Fitting a nanobody to an arginine-rich site on a KaiB domain-containing protein

A surface crowded with arginines poses a double problem: their charged tips need water or polar partners, while their long stems offer nonpolar packing. This site on a KaiB domain-containing protein from an Acidobacteriota bacterium spread such residues over a helix, a strand and nearby loops, among acidic groups and small alanines.

Target sequence: MLLRRILRLVHPRPAVGKTRIELVLYVSAASSHTATARRNCEALLARFDQRRVRFEVCDISRHPDRAESDGICFTPVLMKKRPLPRAYVIGDLSNTAALMDLLVSCGVDPLR

Starting nanobody: EVQLVESGGGLVQAGGSLRLSCVASGINFGLRHAAWYRQPPGNERDWVATIMIAAIVEADSVKGRFTVSRDNAKNTLYLQMNSLEPEDTATYYCWDPESRIWGQGTLVTVSS

Co-folded model of the target and the binder:
Amino acid sequence: MLLRRILRLVHPRPAVGKTRIELVLYVSAASSHTATARRNCEALLARFDQRRVRFEVCDISRHPDRAESDGICFTPVLMKKRPLPRAYVIGDLSNTAALMDLLVSCGVDPLR
Amino acid sequence: EVQLVESGGGLVQAGGSLRLSCVASGINFGLRHAAWYRQPPGNERDWVATIMIAAIVEADSVKGRFTVSRDNAKNTLYLQMNSLEPEDTATYYCWDPESRIWGQGTLVTVSS
């Protein structure tokens, strides 16, 4: 608290532009885990300020080139595309701790 | 052109109910995430609720009293507000994260 308060007084953050977090959930229509992954991911992301988060779902059967270029070997997987570096959360997100930590590390907190 | 139009606001006594509507044009709400925000007089906009394809989350201050839904045939997002309190007095806005468009807002006044 004290350090955060001191940094705010000495080096105030510019009012211009907070980083927009870009996330892609890769799924496959053939996967039995797709609905679970989407539900878990969306339930967590819905608590974040939608002015700060861009989220999309990509079906690899419809966009195989995109999955290949992004290094997607398994589904479901959530990729943080921005801010760099890229990060990945593999699985159906039944345990949301990794995604929560990732979002908080990008400077967003869940809304109450 | 993307437009969002809120309606259904008005004056209501504490304990009453209202249903707000957000009608969209230029986008398909059935394929998108959206959110409700509110701006109390003299304050900044506060998050109320997020509706995604597979999840809905409400702010703690309205949970159990407000319900978000959509009618894809009418391309309309709804906010059902029950057990209204004077603290719910605000201009209510819908937000489309993808286009970054707000509606014009609809005023809700809750009298004691």
């Amino acid at each position: 608290m004290l350090l955060r308060r001191i940094l705010r007084l000495v080096h105030p953050r510019p009012a211009v532009g907070k980083t927009r977090i870009e996330l892609v959930l890769y799924v496959s229509a053939a996967s039995s885990h797709t609905a679970t992954a989407r539900r878990n991911c969306e339930a967590l992301l819905a608590r974040f300020d939608q002015r700060r988060v861009r989220f999309e779902v990509c079906d690899i059967s419809r966009h195989p080139d995109r999955a290949e270029s992004d290094g997607i070997c398994f589904t479901p997987v959530l990729m943080k595309k921005r801010p760099l570096p890229r990060a990945y959360v593999i699985g159906d997100l039944s345990n949301t701790a990794a995604l929560m930590d990732l979002l908080v590390s990008c400077g967003v907190d869940p809304l109450r | 052109e993307v437009q969002l139009v809120e309606s259904g606001g008005g004056l209501v006594q504490a304990g009453g109910s209202l249903r707000l509507s957000c009608v969209a044009s230029g986008i398909n709400f059935g394929l998108r995430h959206a959110a409700w925000y509110r701006q109390p007089p003299g304050n900044e906009r506060d998050w109320v609720a997020t509706i995604m394809i597979a999840a809905i989350v409400e702010a703690d201050s309205v949970k159990g009293r407000f319900t978000v839904s959509r009618d894809n045939a009418k391309n309309t997002l709804y906010l059902q507000m029950n057990s209204l309190e004077p603290e719910d007095t605000a201009t209510y806005y819908c937000w489309d994260p993808e286009s970054r468009i707000w509606g014009q807002g609809t005023l809700v006044t809750v009298s004691s």

All structures and binding effects described here were computed, and none was measured. Residues are numbered sequentially along each chain, without an antibody numbering scheme.

Initially, the binder's CDR2 loop lay against the target helix, while CDR1, CDR3 and framework residues met the strand and loops. Each variant was built from the best design so far, the incumbent, and compared with it.

1. M52F/I53P made predicted binding far weaker. Binder Met52 had rested on target Glu42, Leu45 and Ala46, while binder Ile53 touched target Arg38 and hydrogen-bonded through its backbone to Glu42. Phenylalanine is bulkier than methionine and proline lacks a backbone NH, but with no reliable model of the complex, the cause stayed unclear.

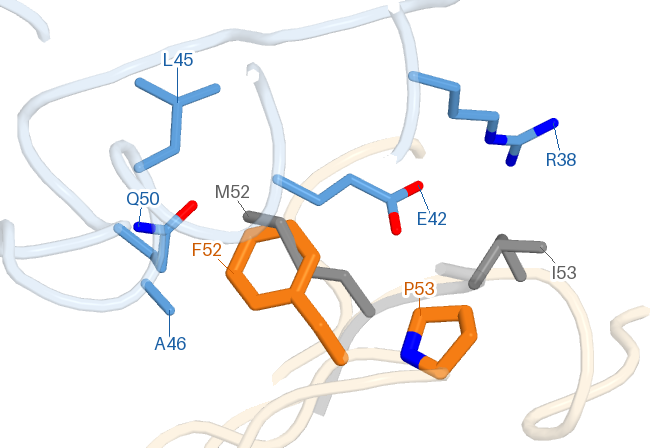
M52F/I53P near target Arg38, Glu42, Leu45 and Ala46, with old side chains gray, new ones orange and target residues blue. Only one of the repeated predictions is pictured each time, with dashes for its possible hydrogen bonds; the discussion ignores those that don't recur across predictions.

2. I53L/A59I was predicted to diminish binding sharply. Leucine moved the branch point of the side chain lying against target Arg38, and isoleucine enlarged binder Ala59, which had only grazed target Arg112. The variant could not be placed with confidence, so its contacts offered no explanation.

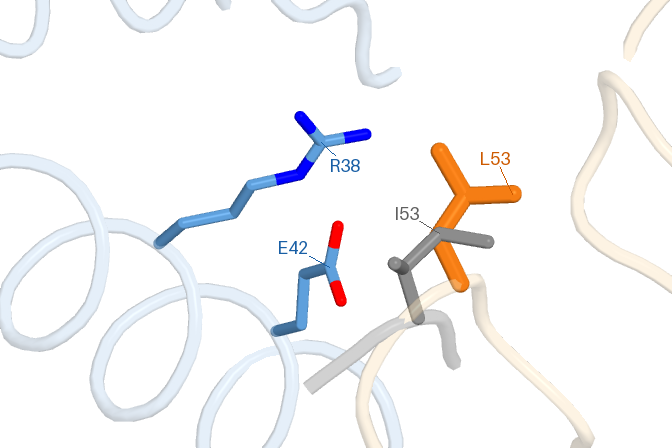
I53L beside target Arg38 and Glu42.

3. With T50N/A55E/P97K, predicted binding was much weaker. Binder Thr50 had hydrogen-bonded to the backbone of target Ala46, and binder Pro97 had contacted target Arg20 and Gln50. Binder Ala55 had sat against target Glu42, where another glutamate might be repelled, though no dependable structure emerged to support this.

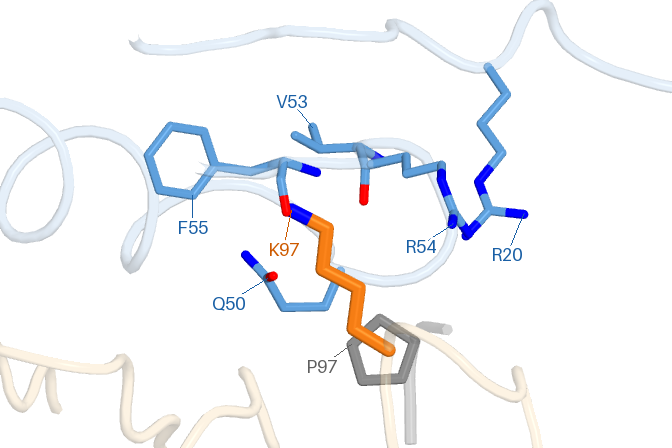
P97K overlaid on the incumbent's pose, near target Arg20, Gln50 and Arg54.

4. I53V/P97F greatly weakened predicted binding. Valine shortened the side chain facing target Arg38, and phenylalanine put a large ring where a compact proline had met target Gln50. The binding orientation was uncertain, and either replacement could have been responsible.

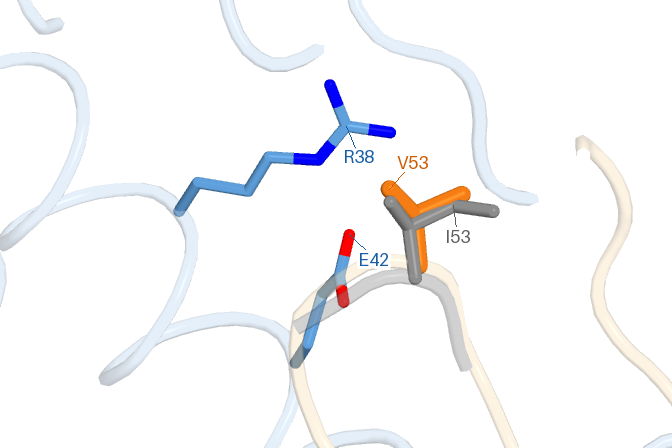
I53V superimposed on the incumbent's pose, beside target Arg38 and Glu42.

5. T50L/A55V brought a large drop in predicted binding. Leucine could not supply the hydroxyl that had linked binder Thr50 to the target backbone, and valine added bulk against target Glu42 and Ala43. Lost bonding or crowding were plausible causes, but no convincing complex was obtained.

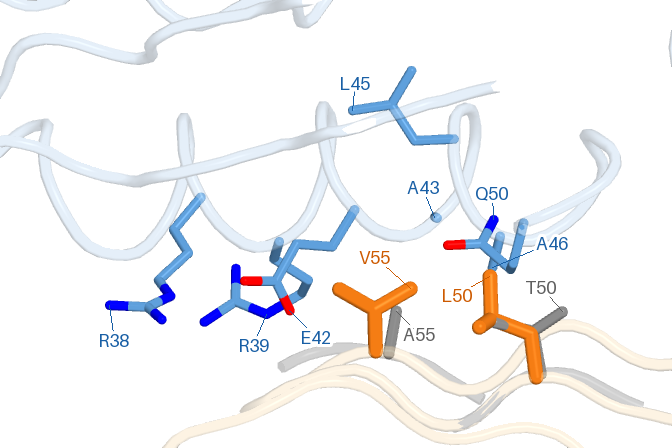
T50L/A55V laid over the incumbent's pose, near target Glu42, Ala43, Ala46 and Gln50.

6. For E58Y/A59E/E98S, predicted binding was far weaker. Binder Glu58 and Ala59 had only brushed the target, whereas binder Glu98 had formed a salt bridge with target Arg54. Serine could not preserve that charge pair, although its share of the loss was unknown, as was the variant's placement.

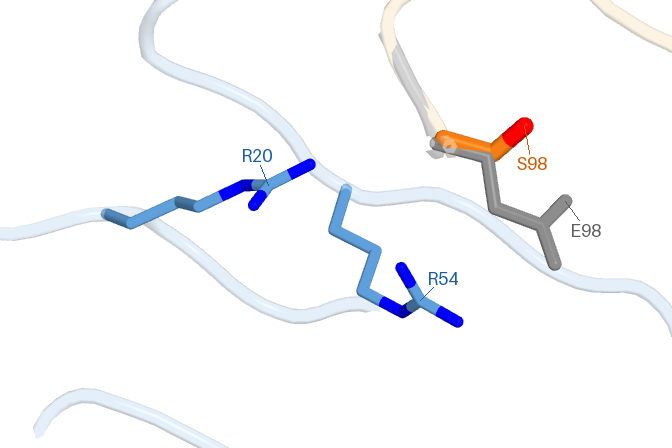
E98S overlaid on the incumbent's pose, near target Arg20 and Arg54.

7. I53V/A54V was predicted to diminish binding. Both binder valines kept backbone hydrogen bonds to target Glu42, but position 54 traded its packing against target Arg39 for Arg38 and Glu42. Binder Ala55 also lost target Ala43, and CDR3 lost a hydrogen bond and packing at target Arg20, suggesting that the change in fit spread beyond CDR2.

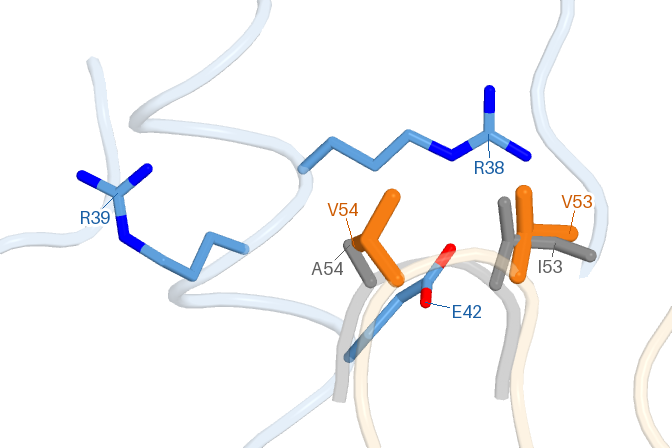
I53V/A54V against target Arg38, Arg39 and Glu42.

8. Predicted binding fell steeply with T50A/I53V. Alanine removed the hydroxyl of binder Thr50 and part of the surface that had met target Ala46 and Gln50. Crowding was unlikely from these smaller residues, so lost contact seemed a better guess, though the complex was not reliably modelled.

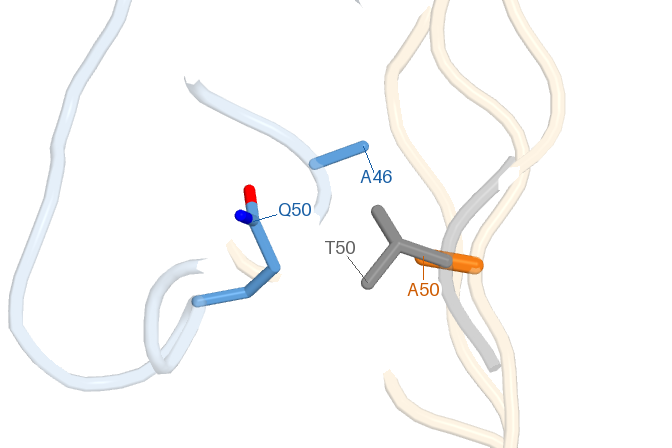
T50A superimposed on the incumbent's pose, beside target Ala46 and Gln50.

9. T50V/I53N/R100Q left predicted binding much weaker. Valine kept threonine's shape without its hydroxyl, and asparagine made the group facing target Arg38 polar. Binder Arg100 had leaned on target Arg20 despite their like charges and hydrogen-bonded to the backbone of target Arg51. Without a trustworthy pose, the contacts could not single out a cause.

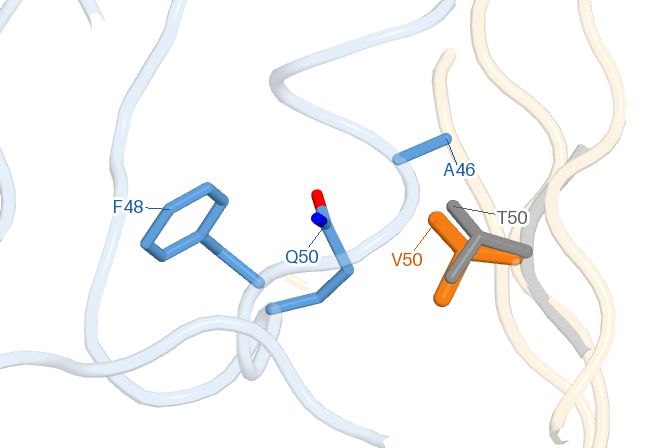
T50V laid over the incumbent's pose, near target Ala46, Phe48 and Gln50.

10. A35D/V57R/R100G was predicted to diminish binding severely. Aspartate introduced charge where binder Ala35 had touched target Gln50, arginine put positive charge near target Arg47, and glycine removed the side chain lying on target Arg20. Any of these might have hurt, and the binder found no well-defined position.

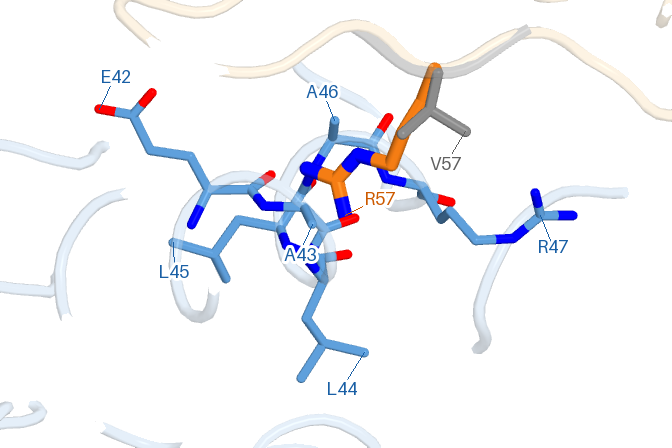
V57R overlaid on the incumbent's pose, near target Ala43, Ala46 and Arg47.

11. M52F/I53P/P97S gave far weaker predicted binding, leaving the starting design as the incumbent. Binder Phe52 kept methionine's partners and also reached target Gln50 and Phe55, but binder Pro53 made little contact and Ser97 none that persisted. The binder shifted, losing the Ala35 packing and Tyr37 hydrogen bond at target Gln50, along with its Trp47 contact to target Arg47. The larger ring may have gained local contact at the expense of overall fit.

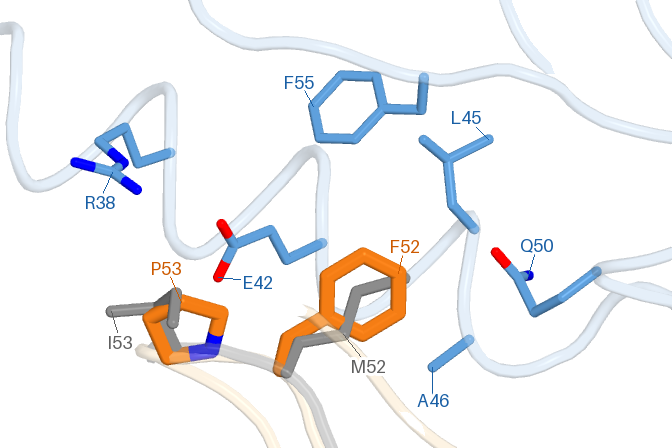
M52F/I53P near target Arg38, Glu42, Gln50 and Phe55, with the old binder laid onto the new pose.

12. H33N/I53P/E98D was predicted to boost binding, and all three replacements were carried forward. Where binder His33 had rested against target Phe55, Asn33 hydrogen-bonded to that residue's backbone, a natural role for an amide beside a strand. Binder Asp98 kept the salt bridge to target Arg54 with a shorter arm. Binder Pro53 gave up the bond to target Glu42 and most contact with Arg38, so those interactions appeared dispensable here. No single replacement could be credited.

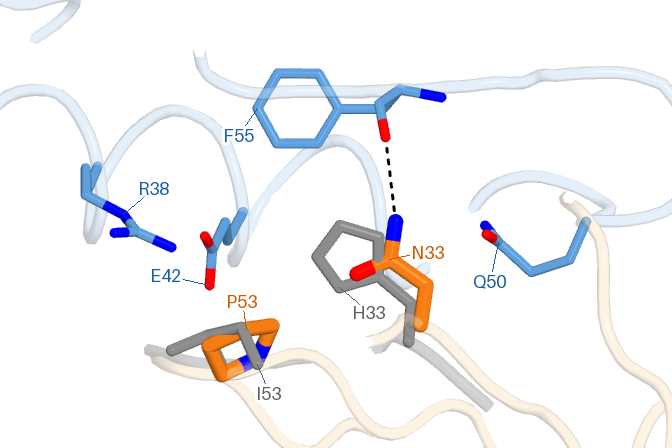
H33N/I53P with target Arg38, Glu42, Gln50 and Phe55.

13. With A54L/V57A, predicted binding was stronger, and this variant became the incumbent. Binder Leu54 retained the contact with target Arg39 and the backbone bond to Glu42, while adding packing against target Arg38 and Glu42, plausibly along their nonpolar stems. Binder Ala57 still met target Ala46 and Arg47, and the backbone of binder Glu58 gained a hydrogen bond to that arginine. The smaller neighbour may have allowed a closer approach, but the replacements were not tested separately.

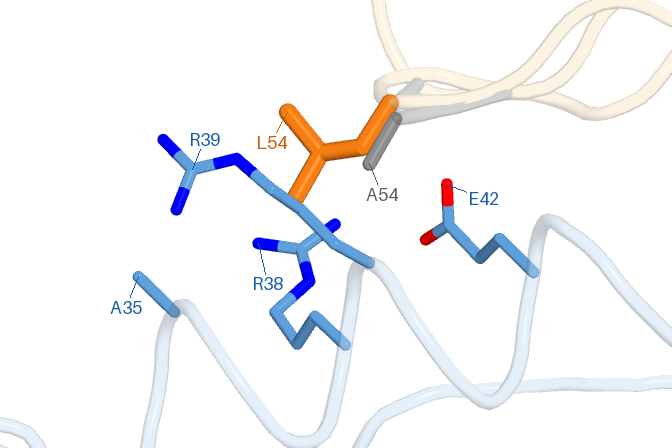
A54L near target Ala35, Arg38, Arg39 and Glu42, with the old binder laid onto the new pose.

14. F29I/P97S/S99R left predicted binding essentially unchanged and was not adopted. Binder positions 29 and 99 made no lasting target contact before or after. Binder Ser97 hydrogen-bonded to target Gln50 in place of proline's contacts, and binder Arg100 gained bonds to target Thr19 and Arg51. These gains may have offset the lost hydrogen bonds of binder Asn33 and Trp95 and the lost Asp98 salt bridge.

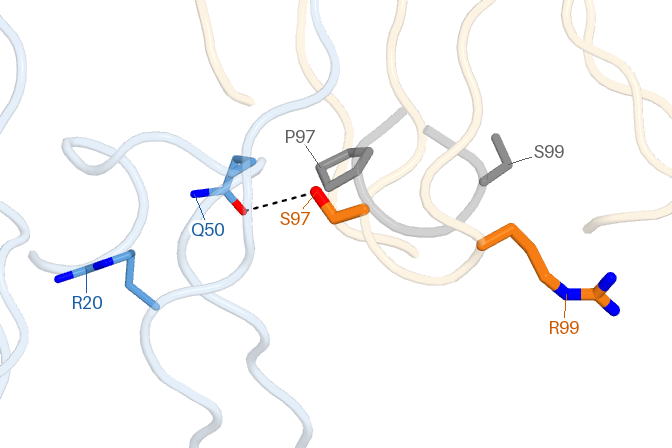
P97S/S99R with target Arg20 and Gln50.

15. T50S/M52T/R100D greatly diminished predicted binding. Despite keeping a hydroxyl, binder Ser50 scarcely reached target Ala46. Binder Thr52 gained a hydrogen bond to target Glu42 but lost Leu45, and binder Asp100 found no salt bridge among the target's arginines. Binder Tyr37 also lost its bonds to target Asp49 and Gln50, suggesting that the shorter side chains unsettled the centre of the interface.

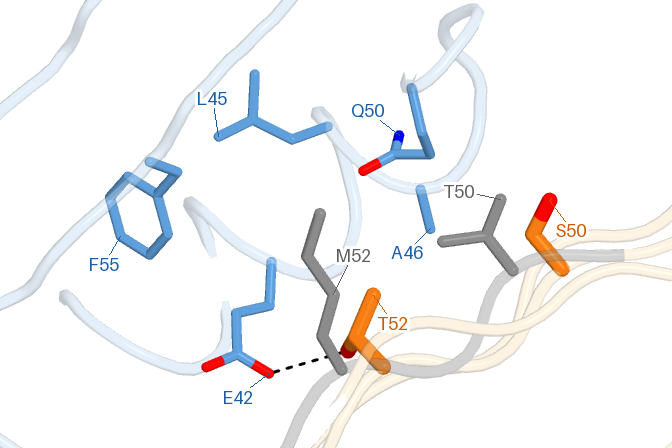
T50S/M52T near target Glu42, Leu45, Ala46 and Gln50.

16. L54V/P97L made predicted binding far weaker, and the incumbent stood. Binder Val54 lost contact with target Arg39, as in variant 7. Binder Leu97 still touched target Gln50 but lacked the backbone bond to target Arg20. The binder's Asn33 hydrogen bond and Asp98 salt bridge disappeared, and its Arg100 approached the like charge of target Arg54, so the damage may have involved several loops.

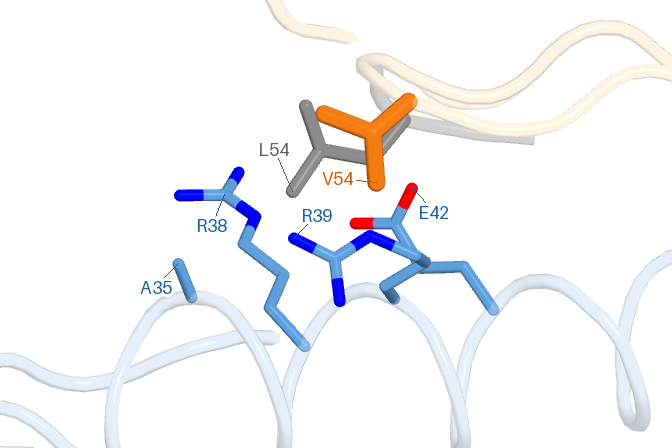
L54V beside target Ala35, Arg38, Arg39 and Glu42.

The best design overall was variant 13, carrying H33N/I53P/A54L/V57A/E98D, with predicted binding far stronger than that of the starting nanobody.

Final sequence: EVQLVESGGGLVQAGGSLRLSCVASGINFGLRNAAWYRQPPGNERDWVATIMPLAIAEADSVKGRFTVSRDNAKNTLYLQMNSLEPEDTATYYCWDPDSRIWGQGTLVTVSS

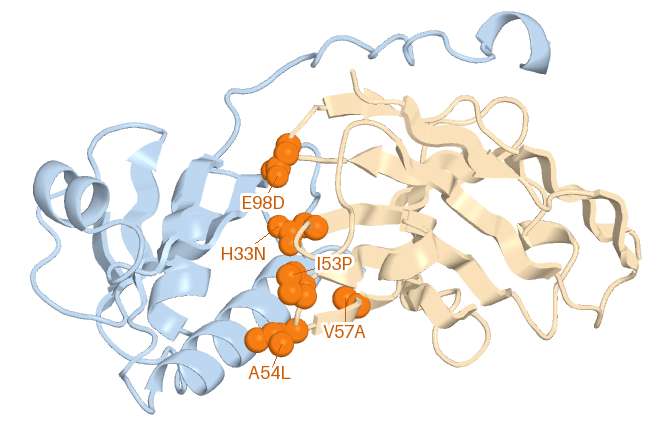
The final complex, with the target pale blue, the binder pale orange and side chains that differ from the start as orange spheres.

Along the target helix, the predictions favored a binder with threonine at 50 for both packing and hydrogen bonding, flexible methionine at 52, leucine at 54 spanning target Arg38, Arg39 and Glu42, and small alanines at 55 and 57. Proline was tolerated at 53. Elsewhere they favored an amide at binder position 33 for the backbone of target Phe55, and an acid at 98 for target Arg54. Binder Tyr37, Trp47, Trp95 and Trp102 supplied aromatic packing, and binder Asp60 paired with target Arg47 and Arg112, though none of these was varied.

The predictions disfavored variants that replaced binder Thr50, Met52 or Arg100, enlarged Ala55, put valine at 54 or placed a large side chain at 97. Because every variant combined replacements, these are patterns across combinations, and the cost of each change alone remains uncertain.